Interviewer: The target is an Sm domain-containing protein from the TACK group, and the site combines an exposed strand edge with nonpolar and charged side chains. What chemical problem does that pose?

Designer: A binder has to replace the hydrogen bonds that the edge makes with water while also fitting the side chains around it. Every structure and binding outcome here is a prediction from a modelled interface, and none is measured.

Interviewer: The target sequence is: MEMSKYSEQDDMTAKNPLSVIFKHVGSTITVVLKSGEKYTGILSKVDNYMNLLIDEAIEEYGDKTTRYGRVLIRGNNILYIQLNKL

The starting minibinder, 76 residues long, is: DTVPVFNSSGRDGLPRAYGVLGDRLDRADRRVTDPRLRRRVRRYRRLARRGVRTRDARALNRLAFAVARLVAAIAQ

Computed backbone of the complex, before any changes:
């Protein structure tokens, strides 16, 4: 009987977004920028301003894919970060 | 099926961020069969559409987490 588990988690509202991101350090994530670029790579560091250091970063923009290696992404350029699992 | 975490600190991205949630909820509405879950999808979709206009930065990620849980429940 797991139906109540869904109800209890329906509006999980207390989590700090940065704390969720911090838990994914070491994992592969995708970052979507306001300008439309997508970066996929291993999250190596995040700070309180949502600046991200991404290892083995692959950029997708339009039909082009570019490998950059290590990339620093400024938080103010980020639209959202896609975390693969809770 | 993944969890988006939005940058809510800049006003210029908030309508687009709520739009992303709206798009995910539109896809969920096409797949949901359970009437209780469908009502929740439609409620969250209204909240996302309202958020495009209100630009409520504090509610954005709360809604995003709720949407992620709802989508996971629909997939089961």

How do they meet?

Designer: The binder's strand pairs with the target's along L79, I81 and L83. Its first helix lies against target K34 and Y80, and its third against target P17 and V20. This design is the incumbent until a mutant outranks it, and each mutant is built on the incumbent.

Interviewer: Rate R16H/F65L as a modification to the binder.

Designer: Very harmful, the prediction says. In the incumbent, R16 in the first helix hydrogen-bonds to the backbone of target K34 and rests against K34 and L79, while F65 in the third helix covers target V20. The mutant has no reliable docked structure, and the two edits cannot be judged separately.

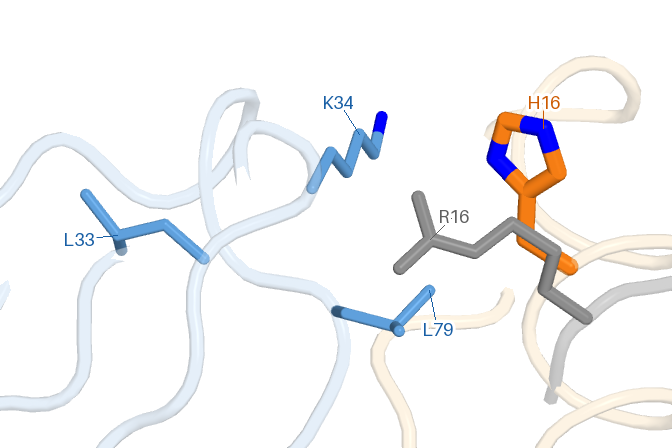
R16H beside target L33, K34 and L79, with the old side chain gray, the new one orange and target residues blue. Dashes in these pictures mark polar contacts in a single prediction; the text goes by what most predictions agree on, which may be fewer bonds.

Interviewer: True or false: F65K would outperform the incumbent.

Designer: False, it is predicted to fall far behind. The ring that meets target V20 becomes a flexible, charged chain, and no dependable binding geometry emerges. I infer that this valine needs a nonpolar partner.

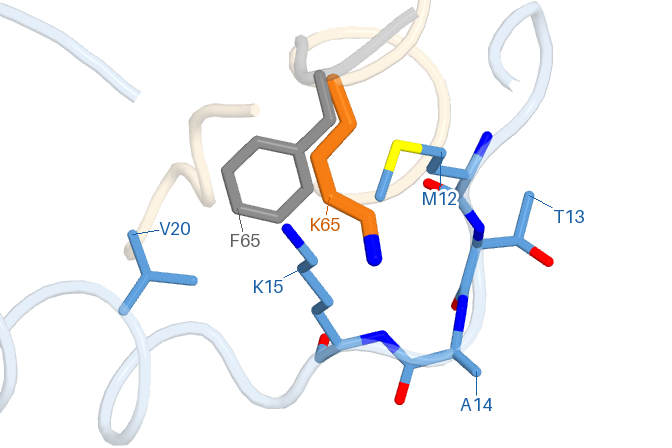
F65K laid onto the incumbent's pose, near target M12, T13, K15 and V20.

Interviewer: Tighter or looser binding after V5W?

Designer: Much looser, as modelled. V5 on the binder's strand pairs its backbone with target I81 and nestles among target P17, I21 and L83. The mutant cannot be placed with confidence, plausibly because tryptophan is too large for that space.

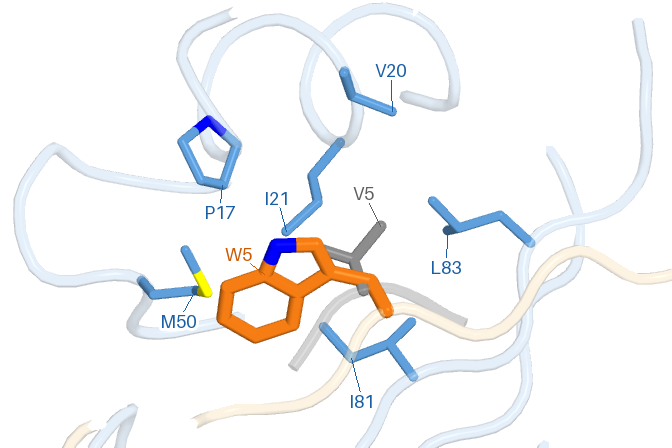
V5W among target P17, V20, I21, I81 and L83.

Interviewer: Determine whether binding rises after V5E.

Designer: No, predicted binding falls sharply, again without a trustworthy complex. Glutamate would bring a charge into the nonpolar cluster that valine occupies. Together with tryptophan, it suggests that this position needs both modest size and hydrophobicity.

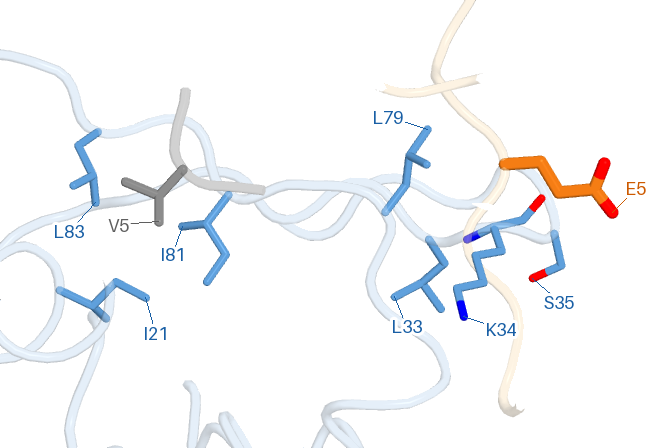
V5E laid onto the incumbent's pose, with target I21, L79, I81 and L83.

Interviewer: Consider Y44N. Does it raise, lower or preserve binding?

Designer: It lowers computed binding. Y44 in the second helix only grazes target D10 and D11, and asparagine holds no lasting contact. The binder shifts, its F65 reaching target T13 and its V3 losing a backbone hydrogen bond to target Q82. Such a faint original contact does little to explain the decline.

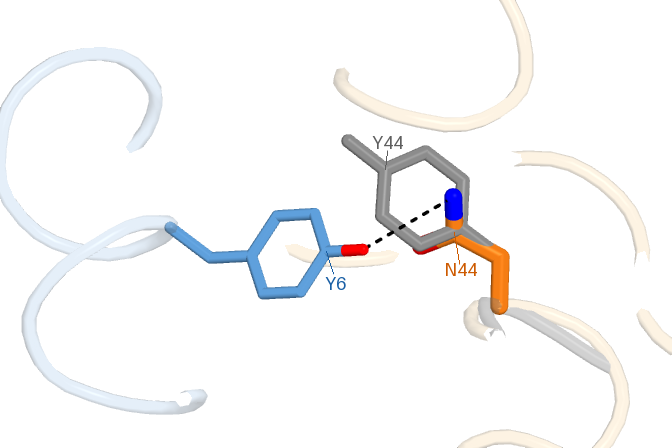
Y44N with target Y6, the old binder laid onto the new pose.

Interviewer: Does V20K bind less well than the incumbent?

Designer: Yes, less well in the prediction. Binder V20 in the first helix leans on target Y80, as does the lysine. However, binder T2, V3 and R24 all lose hydrogen bonds to target Q82, so the longer, charged chain may disturb its neighbours.

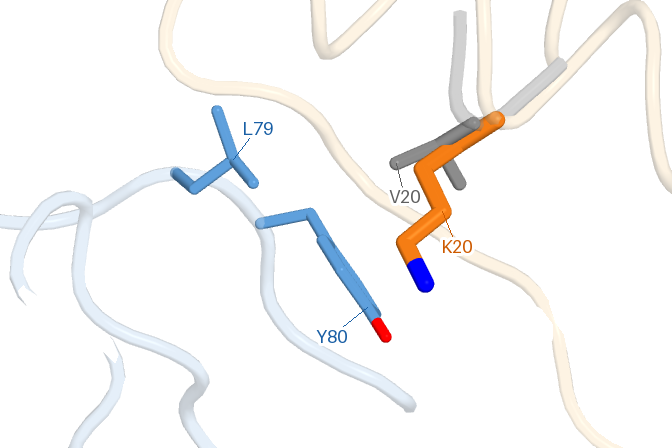
V20K beside target L79 and Y80.

Interviewer: How would you rate R24A?

Designer: Harmful, most likely. Alanine cannot make the hydrogen bond from this first-helix position to target Q82, and binder V3 loses its backbone bonds to target Q82 and L83. New contacts with target Y80, E8 and M12 apparently do not compensate.

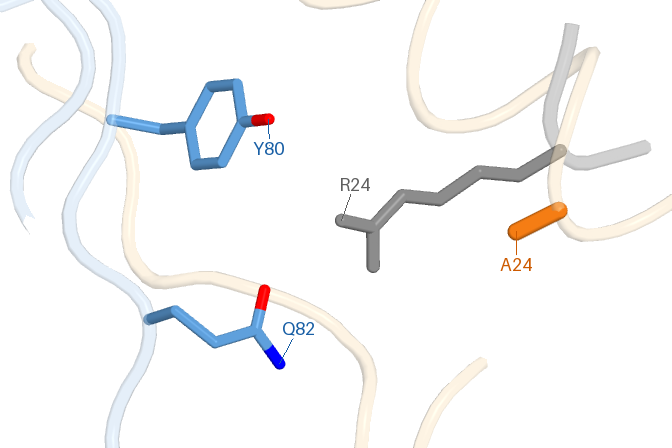
R24A beside target Y80 and Q82.

Interviewer: True or false: F65Y would beat the incumbent.

Designer: False, it is expected to underperform. Phenylalanine lies against target V20, whereas tyrosine settles against target K15. The added hydroxyl may steer the ring off the valine, which fits the nonpolar preference suggested by F65K.

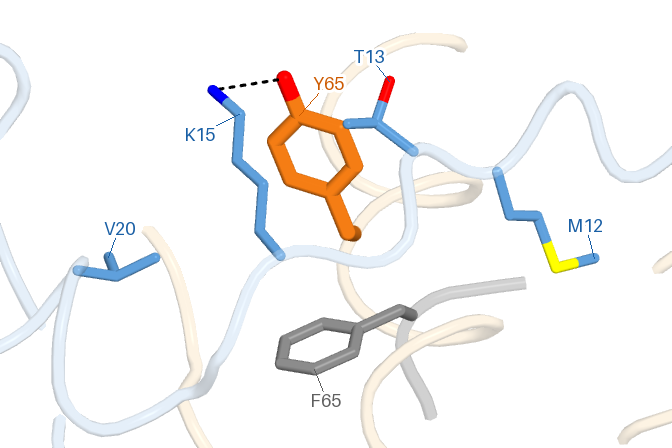
F65Y near target M12, T13, K15 and V20.

Interviewer: Tighter or looser after G13S?

Designer: Much tighter by prediction, and this mutant becomes the incumbent. G13 in the first helix hardly reaches target K34 and L79, while serine sits against K34. Binder R43 gains a salt bridge to target E8 and binder R62 meets target M12, although binder D12 loses its salt bridge to target K34. Serine may fill a small gap, and it is less flexible than glycine, which could steady the helix.

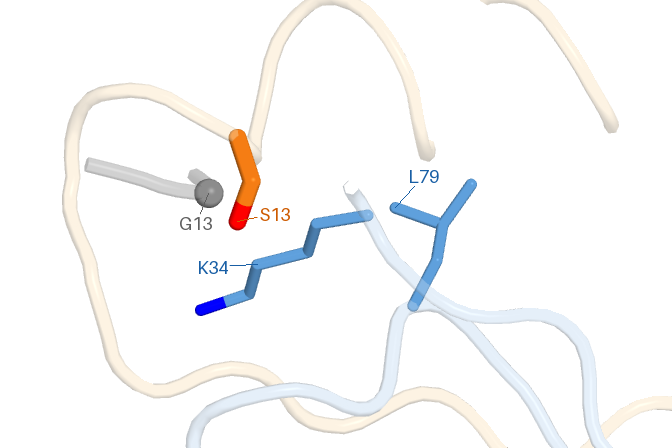
G13S beside target K34 and L79.

Interviewer: Determine whether binding rises after F6W/R36Q.

Designer: No, it is predicted to fall steeply. F6 on the binder's strand rests on target Y80, while R36 in the second helix only brushes target M3. The mutant has no convincing placement. I suspect the larger ring, but the pair does not isolate it.

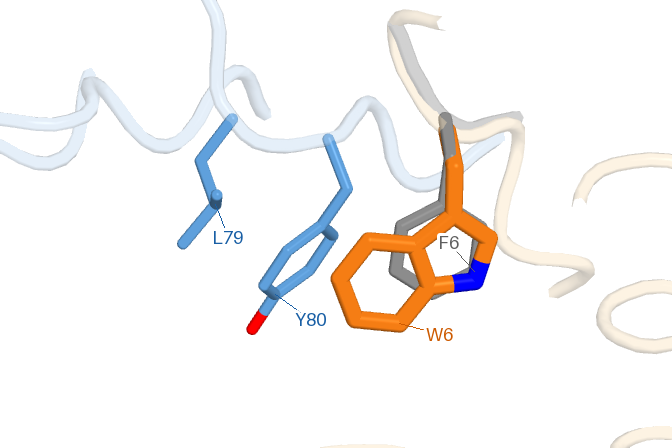
F6W beside target L79 and Y80.

Interviewer: Consider R62V. Does it raise, lower or preserve binding?

Designer: It roughly preserves modelled binding, so the incumbent stays. R62 in the third helix contacts target M12, whereas valine meets target M3 and A14 in a shifted pose. Binder L47 and L63 pick up target M1 and M3, while the salt bridge to target E8 disappears. The gains and losses seem to cancel.

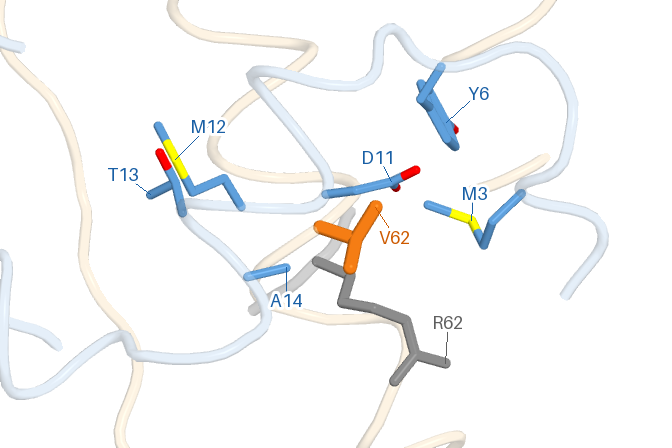
R62V near target M3, M12 and A14.

Interviewer: Does A17L bind less well than the incumbent?

Designer: Yes, far less well, as computed. A17 in the first helix scarcely meets target L79. Leucine reaches both L79 and Y80, but binder S13, R43 and N61 lose their packing against target K34, E8 and P17. The extra bulk may wedge the surfaces apart, so a local gain in contact can mislead.

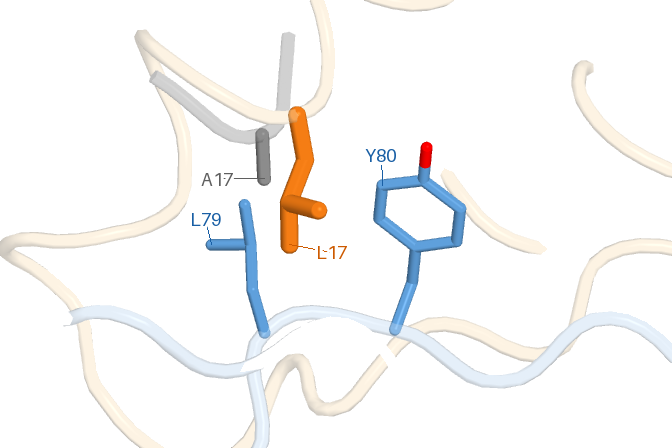
A17L beside target L79 and Y80.

Interviewer: Rate R24L/L47P.

Designer: Very harmful, by prediction. Leucine at binder position 24 gives up the hydrogen bond to target Q82. L47 in the second helix lightly touches target E8 and M12, proline keeps no stable contact, and nearby binder R43 loses its bridge to E8. Proline can distort a helix, but R24A also fares poorly, so either edit may contribute.

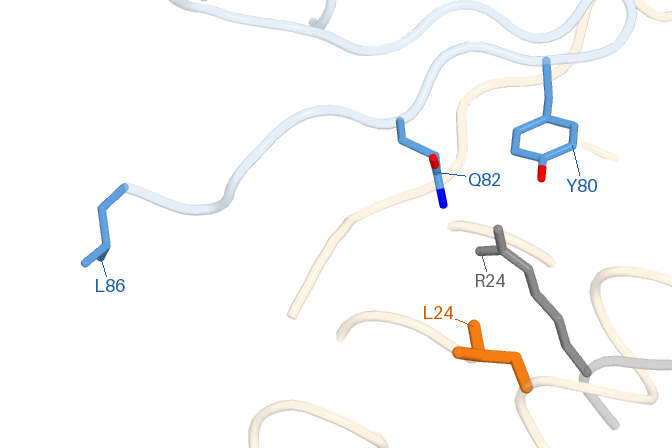
R24L near target Y80, Q82 and L86.

Interviewer: True or false: T2V/R62Y would outperform the incumbent.

Designer: False, its predicted binding is weaker. On the binder's strand, valine packs against target Q82, where threonine packs only lightly. Tyrosine trades target M12 for D11 and A14, hydrogen-bonding to D11. The pose moves and the bridge to target E8 goes, but R62V shares both changes and ties, so the cause remains unclear.

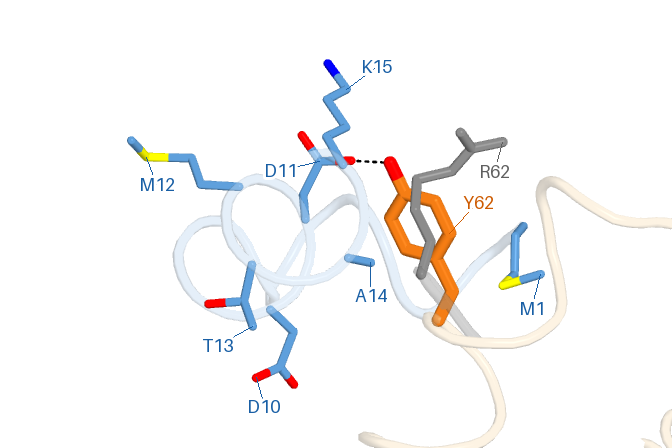
R62Y near target D11, M12 and A14.

Interviewer: Tighter or looser after V3Y?

Designer: Tighter in the model, so V3Y joins G13S in the incumbent. This strand position keeps its backbone bond to target L83, and the ring adds packing against target V20, L83 and N84. That broader coverage probably outweighs losing the contacts from binder R24 to target Q82 and from binder R62 to target M12.

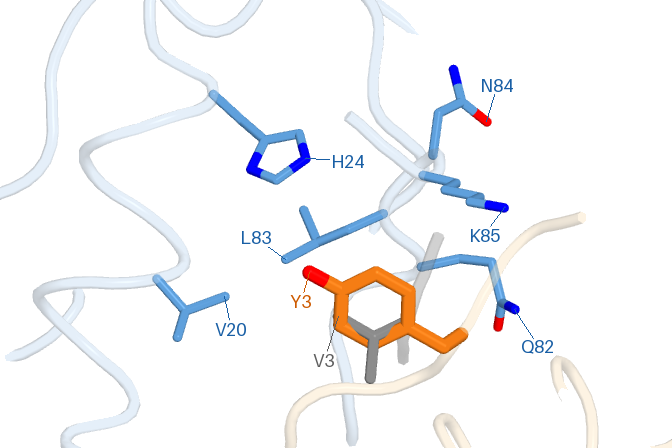
V3Y among target V20, L83 and N84.

Interviewer: Determine whether binding rises after P4L/V52R.

Designer: Yes, it is predicted to rise, and both edits carry forward. P4 on the binder's strand touches target Y80, while leucine spans Y80 and Q82. Binder T2 moves its hydrogen bond from target Q82 to N84, and binder V5 takes over from Y3 against target V20. Position 52 in the second helix has no persistent contact before or after. Leucine suits a strand better than proline does, but neither edit is tested alone.

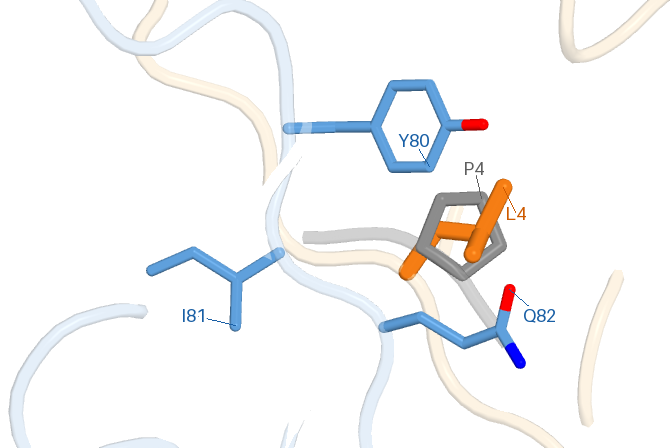
P4L beside target Y80, I81 and Q82.

Interviewer: Consider R16W. Does it raise, lower or preserve binding?

Designer: It greatly lowers expected binding. Tryptophan lies against target K34 and L79 but lacks arginine's hydrogen bond to the K34 backbone, and binder V5 loses target V20. Packing seems a poor substitute for a long, flexible hydrogen-bond donor, a reading that also fits R16H/F65L.

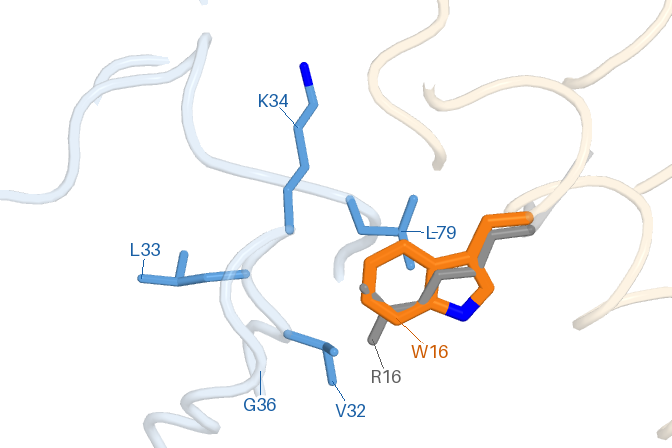
R16W near target V32, K34 and L79.

Interviewer: Does R36P bind less well than the incumbent?

Designer: No, about as well in the prediction, and the edit is not kept. Neither residue holds a contact from this second-helix position. Binder R62 gains a hydrogen bond to the backbone of target M12, while binder V5 loses target V20. Proline may be tolerated because it sits near the start of the helix.

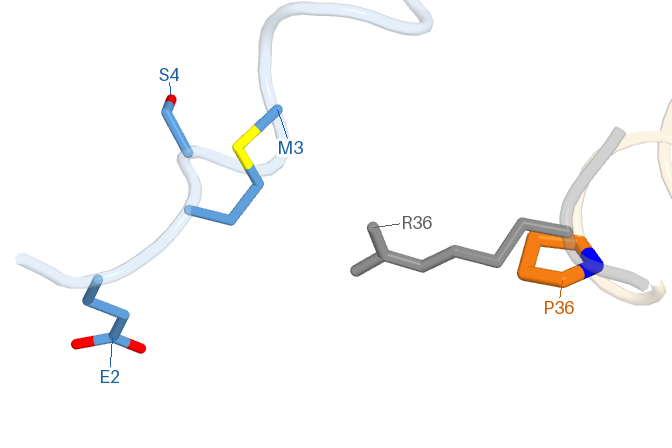
R36P with target E2, M3 and S4.

Interviewer: Rate N7S/R69K.

Designer: Harmful, as modelled. On the binder's strand, serine retains asparagine's contacts with target G75, I78 and L79. In the third helix, lysine loses arginine's hydrogen bond to the backbone of target D11 and only skims D10 and D11. Binder S9 gains hydrogen bonds to target K34. Lysine's shorter reach is a plausible cause, though serine cannot be cleared.

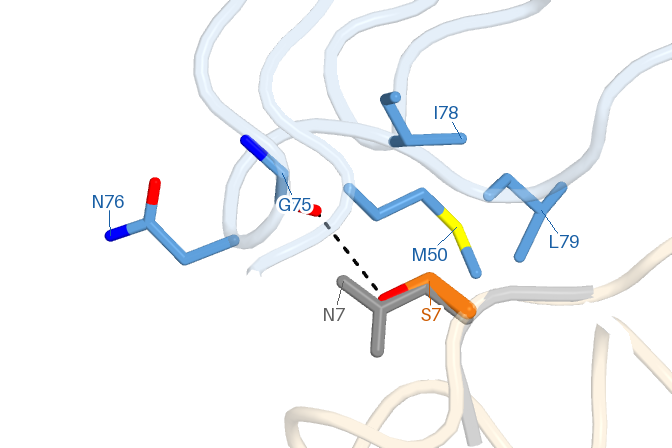
N7S among target G75, I78 and L79.

Interviewer: Which design ranks highest overall?

Designer: The one carrying V3Y/P4L/G13S/V52R. It has a confidently modelled interface and is predicted to bind far better than the start.

Its sequence is: DTYLVFNSSGRDSLPRAYGVLGDRLDRADRRVTDPRLRRRVRRYRRLARRGRRTRDARALNRLAFAVARLVAAIAQ

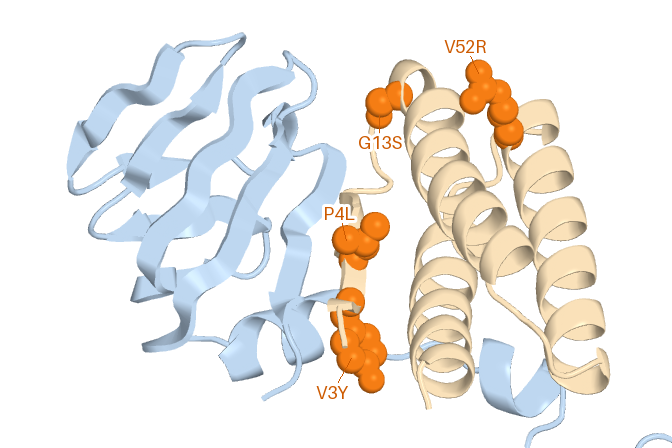
The whole final complex, with the target pale blue, the binder pale orange and the side chains of V3Y/P4L/G13S/V52R as orange spheres.

Interviewer: What does this target want from a binder?

Designer: The predictions favor a strand whose positions 3, 5 and 7 pair with the backbone of target L83, I81 and L79. Along it, they favor tyrosine at 3 and a compact, nonpolar valine at 5. Leucine at 4, phenylalanine at 6 and asparagine at 7 belong to the preferred strand too, though their evidence comes from paired edits.

In the binder's first helix, they favor small residues, serine at 13 and alanine at 17, with arginine at 16 reaching the backbone of target K34 and valine at 20 against target Y80. Arginine at 24 and, in the second helix, tyrosine at 44 outrank their replacements. In the third helix, they favor phenylalanine at 65 against target V20 and, less certainly, arginine at 69 toward target D11.

Binder positions 36 and 62 tolerate some change. The predictions argue against bulk at 5 or 17, charge at 5, 20 or 65, and an aromatic ring in place of arginine at 16.